Interviewer: The target is a phage protein from Salipaludibacillus, possibly just one domain of it: MAREELLKDVQTLLYELKETPILKNQTIFRLNETIKELRNMELNPNFTGTIQEIHIFADKVITSSHPNDVVHHHSLNIARWIEEVGLLINGGGKVTIDYEQRKGREV

The starting minibinder is: SAFYRSLSPSEQIEVDFFIPYVEEYNRLVREAEAAIRSGRESAEERRQRNARIRNVLRLSNRYKERYLEYVRRAAQ

In silico complex, binder last:
Amino acid sequence: MAREELLKDVQTLLYELKETPILKNQTIFRLNETIKELRNMELNPNFTGTIQEIHIFADKVITSSHPNDVVHHHSLNIARWIEEVGLLINGGGKVTIDYEQRKGREV
Amino acid sequence: SAFYRSLSPSEQIEVDFFIPYVEEYNRLVREAEAAIRSGRESAEERRQRNARIRNVLRLSNRYKERYLEYVRRAAQ
Repeated sequence: MAREELLKDVQTLLYELKETPILKNQTIFRLNETIKELRNMELNPNFTGTIQEIHIFADKVITSSHPNDVVHHHSLNIARWIEEVGLLINGGGKVTIDYEQRKGREV
Repeated sequence: SAFYRSLSPSEQIEVDFFIPYVEEYNRLVREAEAAIRSGRESAEERRQRNARIRNVLRLSNRYKERYLEYVRRAAQ
């Protein structure tokens, strides 16, 4: 499957997680499967952290006894990942560095 | 560890983000020190490595304050 299509799928799945009060198991399993495939691809190195974080998150949600709470607690990270994946789709680079600098200063 | 087990699942996720960034930062700093000692690094190689160091430092700094808060809480 093309890299851009996988990135769009991740963005859609993250958006669904953000907007849905009750986690659907299919959504998180598809996210985990898709992010694993992306981790095996060559991506802009400025975004390897993004893909790694999403993968760690999806793995933890799958094994959690309280997945809805975990997802809701991370709503700000999910929003940020949606933005970063969008930058990846649009050929990110310098934009990623500028975005990460702003977010680091805010935390 | 007892520290890690004291955290909620959501907090554990953030530690799992943070620790690899710190480890990568430390690795890149060691490489920089070796390159300085050897004198064999080109200006372009130095510029690229410094950019990588700045990037991973920014990523680690995103979670650093929360991590330190968790450490402080666990020490009480």

Designer: All structures and binding outcomes here are computed predictions, and none is measured in an assay.

Interviewer: In the first trial, does E14L+S60A enhance binding to the target?

Designer: No, it greatly reduces predicted binding, and the starting design remains the reference, our best so far. Binder Glu14, in helix 2, rests against target His74, while binder Ser60, in helix 3, has no steady contact. The variant has no reliable pose, and neither substitution can be singled out.

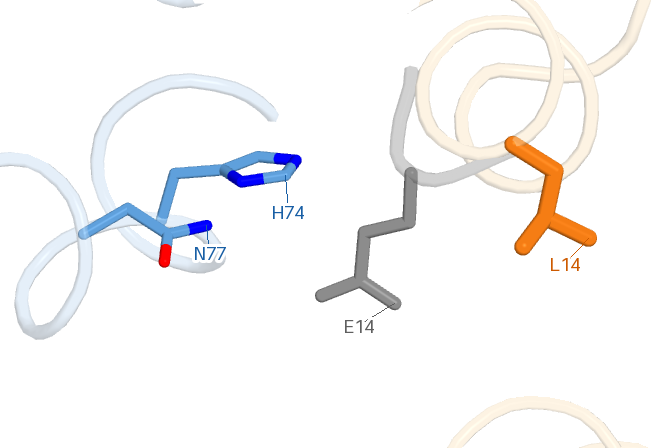
E14L laid onto the reference pose near target His74 and Asn77, with the old side chain gray, the new one orange and target residues blue. Throughout, dashed lines are the polar contacts of just the one model drawn; the text counts only contacts that most of the models share.

Interviewer: How would you describe the impact of I13D+Y63N?

Designer: Strongly negative, most likely, with no dependable pose. Binder Ile13 packs against target Lys60 and His74, and binder Tyr63, in helix 3, hydrogen-bonds to target Glu53 and Arg80. Aspartate puts charge into a nonpolar contact and asparagine has less reach, so either could be responsible.

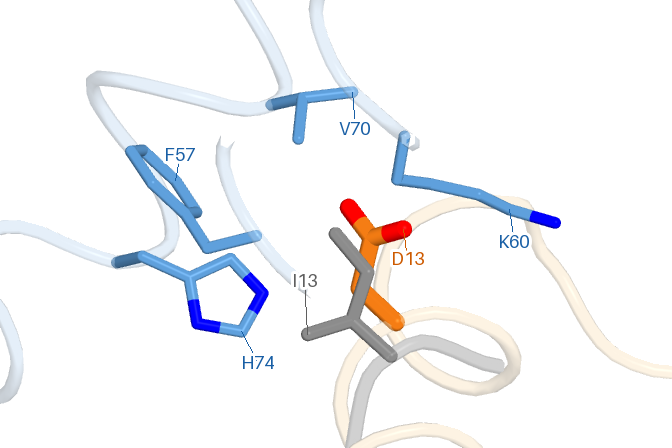
I13D laid onto the reference pose, with target Phe57, Lys60 and His74.

Interviewer: What's the binding outcome of S10E+Y63A?

Designer: A large predicted reduction. Binder Ser10, in helix 2, touches target His73 and makes a backbone hydrogen bond to His74. Glutamate adds charge there, while alanine removes the ring and hydroxyl of binder Tyr63. No convincing pose emerges to separate their effects.

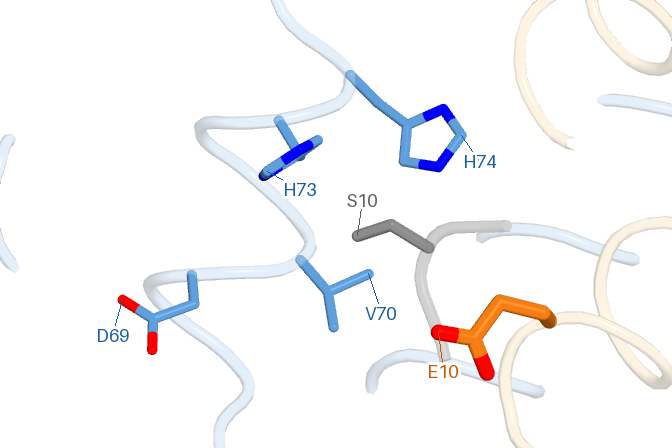
S10E laid onto the reference pose, with target Asp69, His73 and His74.

Interviewer: Would swapping the reference for E14S+Y63D improve our hit?

Designer: No, a major predicted setback, again without a settled pose. Serine offers target His74 less surface, and aspartate could repel target Glu53. Each Tyr63 replacement has come with another substitution, so that tyrosine's importance remains unproven.

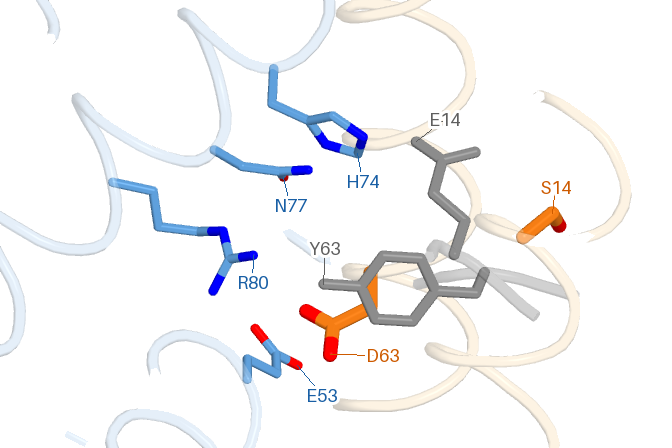
Y63D and E14S laid onto the reference pose, with target Glu53, His74 and Arg80.

Interviewer: Does I13Y enhance binding?

Designer: No, predicted binding falls sharply, and the binder cannot be placed with confidence. The space binder Ile13 fills between target Lys60 and His74 probably cannot take a large ring with a polar tip.

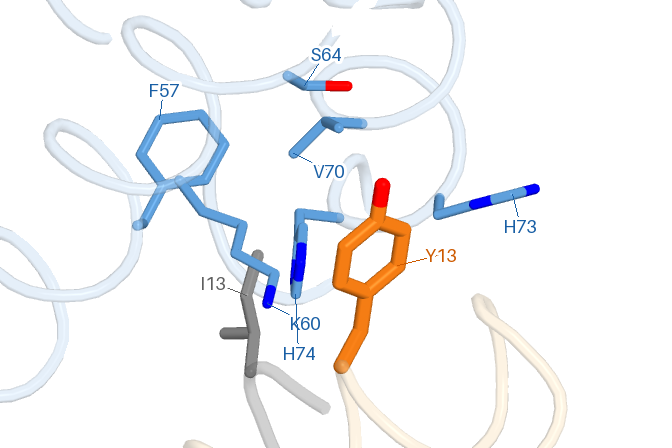
I13Y with target Phe57, Lys60 and His74.

Interviewer: What is the impact of F17Y+R58Y?

Designer: Very negative, most likely, leaving no reliable pose. Binder Phe17, in helix 2, packs against target Glu53, Ile56 and Trp81, whereas binder Arg58, in helix 3, has no lasting contact. Burying a hydroxyl at position 17 may be costly, though this pair cannot establish that.

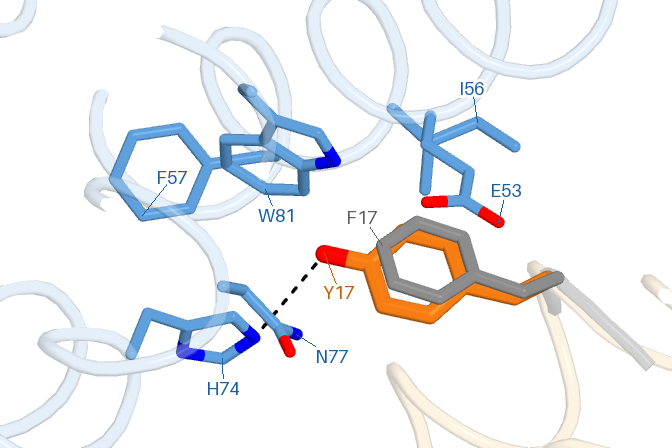
F17Y with target Glu53, Ile56 and Trp81.

Interviewer: What's the outcome of P20L?

Designer: A predicted improvement, and it becomes the reference. Binder Pro20 only grazes target Gln52, but leucine packs against it and probably suits helix 2 better. The pose shifts, bringing binder Asp16 onto target Ile56, while binder Arg62 loses its salt bridges to target Glu53 and Glu84.

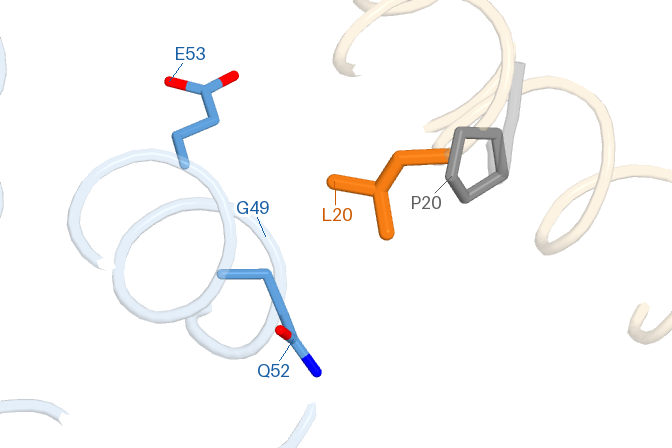
P20L with target Gly49, Gln52 and Glu53.

Interviewer: Would swapping that reference for P9A+E14Y improve our hit?

Designer: Yes, a predicted improvement, so both substitutions carry forward. The pose moves, but binder Ala9, like the proline, only brushes target Lys60, Ser64 and Val70. Binder Tyr14 keeps the packing on target His74 and trades glutamate's hydrogen bond to His73 for one to Asn77. That suggests tyrosine helps, though it is not isolated here.

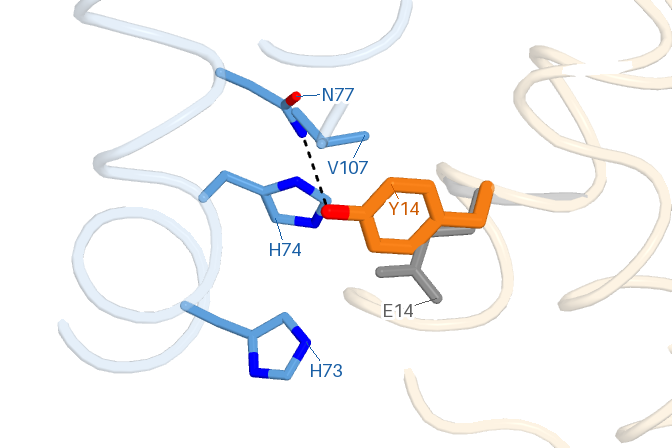
E14Y with target His73, His74 and Asn77.

Interviewer: Does Y14G enhance binding?

Designer: No, it greatly reduces predicted binding. Glycine gives up target His74 and Asn77 and merely skims Val107. Hydrogen bonds from binder Ser10 to target His74 and from binder Tyr63 to target Glu53 also disappear. The tyrosine seems to brace the surrounding interface, and glycine may loosen the helix too.

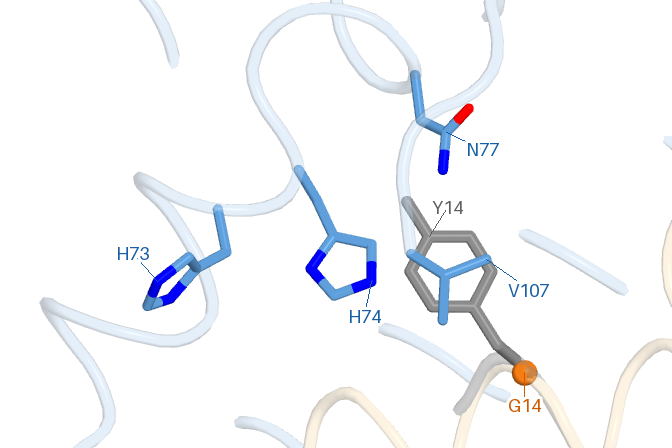
Y14G with target His74, Asn77 and Val107.

Interviewer: How would you describe the impact of F17D?

Designer: Severely negative, most likely, with no trustworthy pose. Aspartate removes the binder's ring from target Ile56 and Trp81 and would put negative charge beside target Glu53. The site appears to need nonpolar bulk.

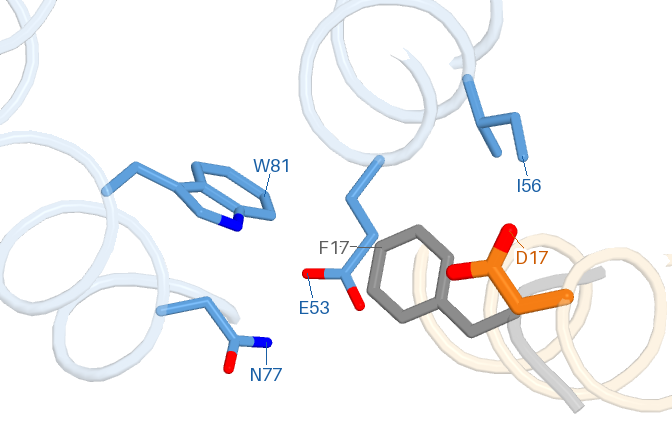
F17D laid onto the reference pose, with target Glu53, Ile56 and Trp81.

Interviewer: What's the binding outcome of A9V?

Designer: No meaningful predicted shift, so alanine stays. Valine packs against target Lys60, Ser64 and Val70, which alanine hardly reaches. But the pose moves, and Lys60 loses its packing with binder Gln12 and its salt bridge with binder Asp16. Gains and losses may cancel.

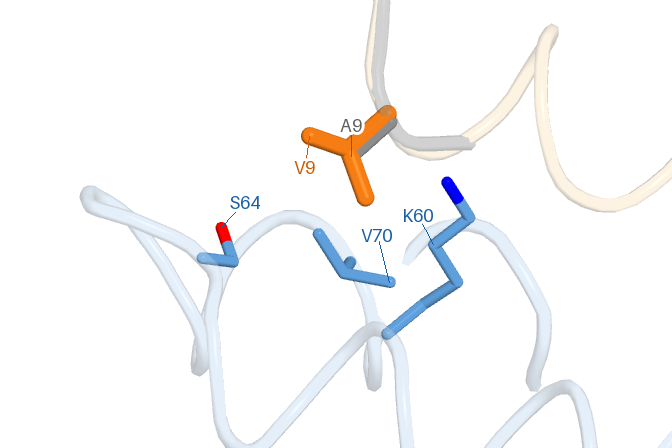
A9V with target Lys60, Ser64 and Val70.

Interviewer: Would Y14L+L20P be an improvement on the reference?

Designer: No, a large predicted setback, with no clear pose. Leucine cannot make binder Tyr14's hydrogen bond to target Asn77, and proline restores the residue that scarcely met target Gln52. Both plausibly contribute.

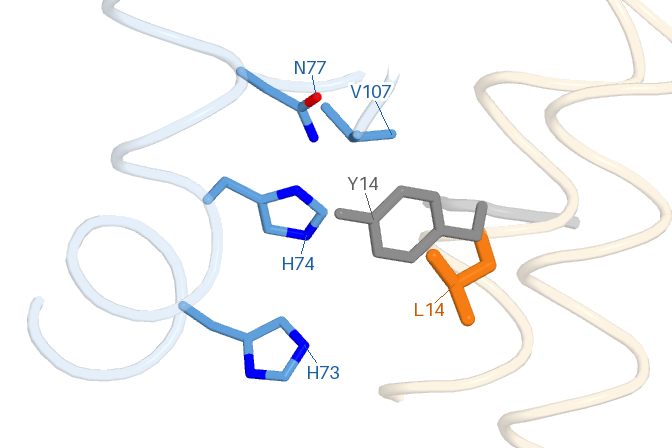
Y14L laid onto the reference pose, with target His74 and Asn77.

Interviewer: Does A9E enhance binding?

Designer: No, predicted binding is essentially unaltered. Glutamate packs on target Lys60 and Ser64 and hydrogen-bonds to Ser64. As with valine, binder Gln12 loses its packing and Asp16 its salt bridge with Lys60. Larger residues here seem to exchange one set of contacts for another.

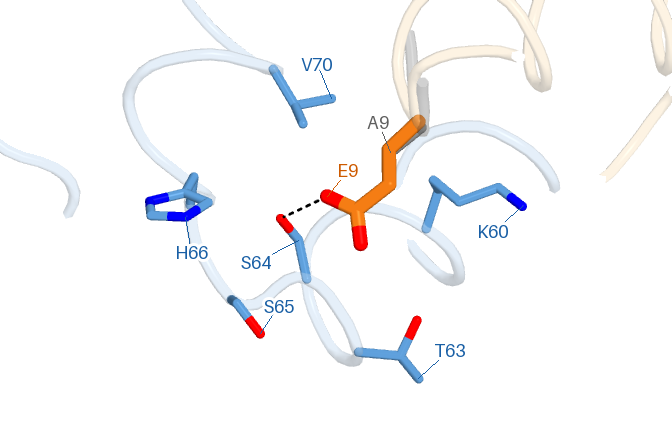
A9E with target Lys60, Ser64 and Val70.

Interviewer: What is the impact of I13L+Y14E?

Designer: Strongly negative, most likely. Binder Leu13 keeps isoleucine's contacts with target Phe57, Lys60 and His74 and adds Ile56. Binder Glu14 still meets target His74 but lacks the bond to Asn77. In the shifted pose, binder Ala9 packs on target Lys60 and binder Gln12 stops doing so. Earlier references managed with Glu14, so leucine's shape may matter too.

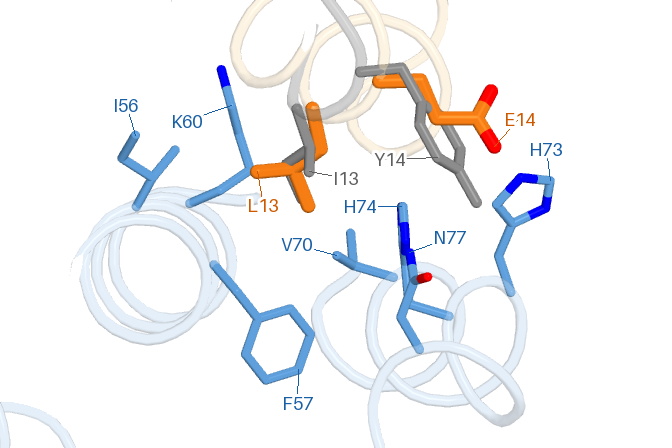
I13L and Y14E with target Ile56, Phe57, Lys60, His74 and Asn77.

Interviewer: What's the outcome of R58Y alone?

Designer: No meaningful predicted shift, so arginine stays. Tyrosine packs against target Tyr99, which binder Arg58 only grazes, without evident benefit. That tolerance points toward F17Y as the trouble in the earlier pair, although the reference has since changed.

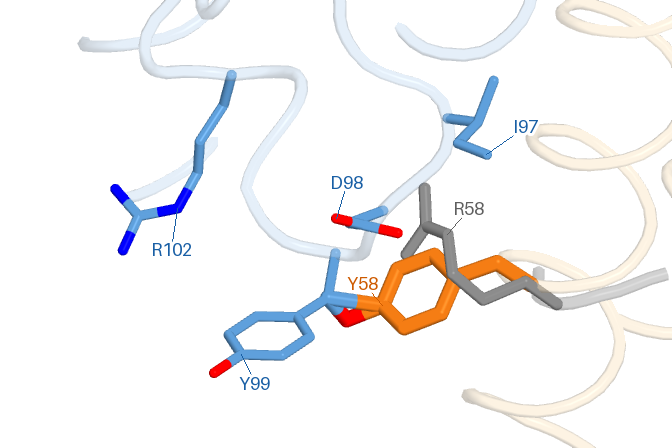
R58Y with target Ile97, Asp98 and Tyr99.

Interviewer: Would swapping the reference for Y21K improve our hit?

Designer: No, a predicted setback. Binder Tyr21, in helix 2, packs against and hydrogen-bonds to both target Gly49 and Glu53. Lysine makes only a salt bridge to Glu53. The binder shifts, gaining contacts with target Thr96 and Ile97 but losing some with Lys60. Opposite charge apparently cannot replace the ring's fit.

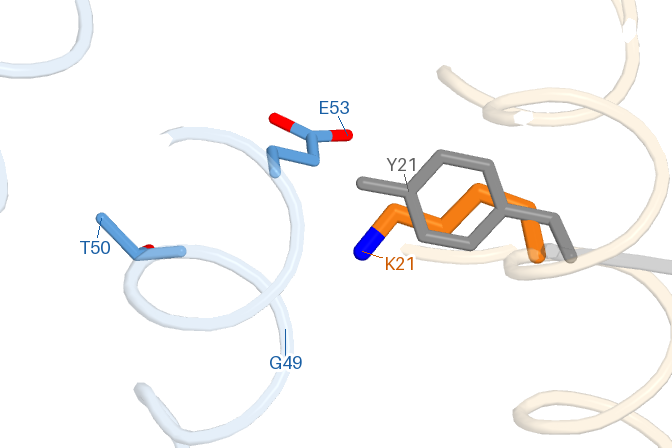
Y21K with target Gly49, Thr50 and Glu53.

Interviewer: Does F17D+N55W enhance binding?

Designer: No, predicted binding drops steeply, and no firm pose remains. Binder Asn55, in helix 3, rests on target Tyr99. Tryptophan offers more surface there, but evidently cannot make up for losing binder Phe17 from target Ile56 and Trp81. F17D is damaging alone, so tryptophan's own effect is unknown.

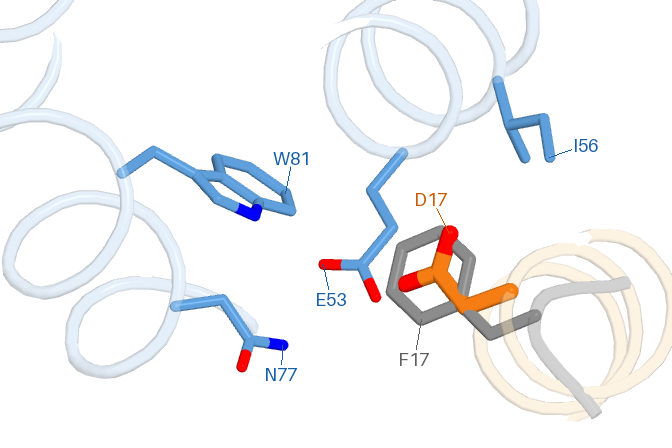
F17D laid onto the reference pose, with target Glu53, Ile56 and Trp81.

Interviewer: How would you describe the impact of S10Y+V56A?

Designer: Positive, most likely, and this becomes the reference. Binder Tyr10 keeps serine's contact with target His73 and backbone bond to His74, and also covers Val70. Binder position 56, in helix 3, makes no steady contact either way. Binder Ala9, Leu20 and Arg52 gain contacts with target Lys60, Ile56 and Asn46 respectively, while binder Gln12's packing on Lys60 and Tyr63's bond to target Glu53 lapse. The added ring is a plausible cause, but alanine could act indirectly.

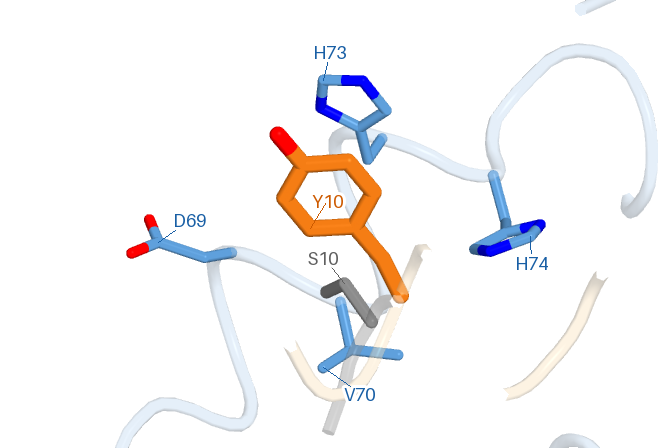
S10Y with target Val70, His73 and His74.

Interviewer: What's the binding outcome of Y21D+R62D?

Designer: A large predicted reduction. Binder Asp21 abandons tyrosine's packing and hydrogen bond and sits near target Glu53, probably repelling it. Binder position 62, in helix 3, goes from brushing target Arg105 to no steady contact. The pose slides, adding contacts around target Pro45, Gly49 and Glu53 but breaking binder Tyr14's bond to target Asn77. Asp21 is the likelier cause, though it is not isolated.

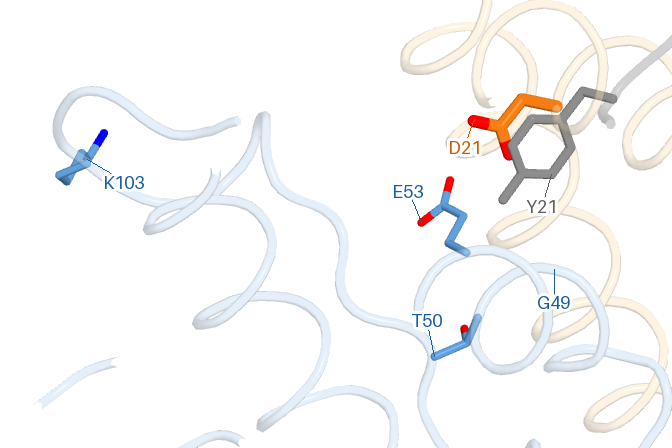
Y21D with target Gly49, Thr50 and Glu53.

Interviewer: Which design comes out best overall?

Designer: The one carrying P9A+S10Y+E14Y+P20L+V56A, which has a confidently modelled interface and is predicted to bind far better than the start: SAFYRSLSAYEQIYVDFFILYVEEYNRLVREAEAAIRSGRESAEERRQRNARIRNALRLSNRYKERYLEYVRRAAQ

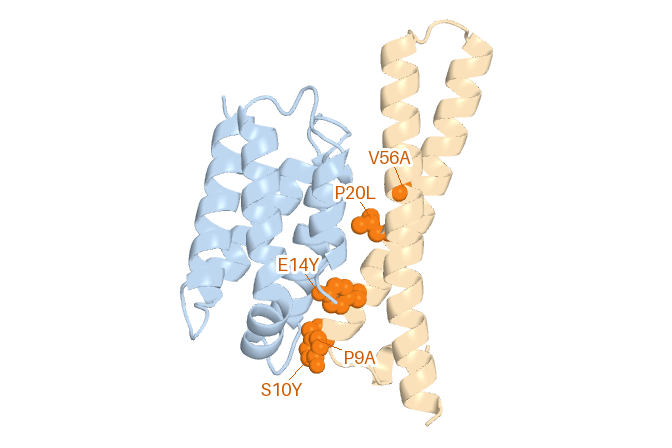
The final complex, with the target pale blue, the binder pale orange and side chains that differ from the start as orange spheres.

Interviewer: What does this target want from a binder?

Designer: The predictions favor close packing along binder helix 2. At its center, Ile13 meets target Ile56, Phe57, Lys60 and His74, and Phe17 meets Glu53, Ile56 and Trp81. Leu20 extends that nonpolar face onto target Gln52 and Ile56. Tyrosines suit the flanks, with binder Tyr10 over target Val70 and His73, binder Tyr14 bonding to target Asn77, and binder Tyr21 against target Gly49 and Glu53.

Polar contacts complete the modelled interface. Binder Tyr4, Gln12 and Asp16 engage target Lys60, while binder Arg52, Arg58 and Arg66 reach target Asn46, Glu100 and Val107 respectively. Binder positions 9 and 58 tolerate change, but the extra contacts tried there bring no predicted gain.

The predictions argue against tyrosine at binder position 13, aspartate at 17, glycine at 14, proline at 20, and trading the ring at 21 for a charge.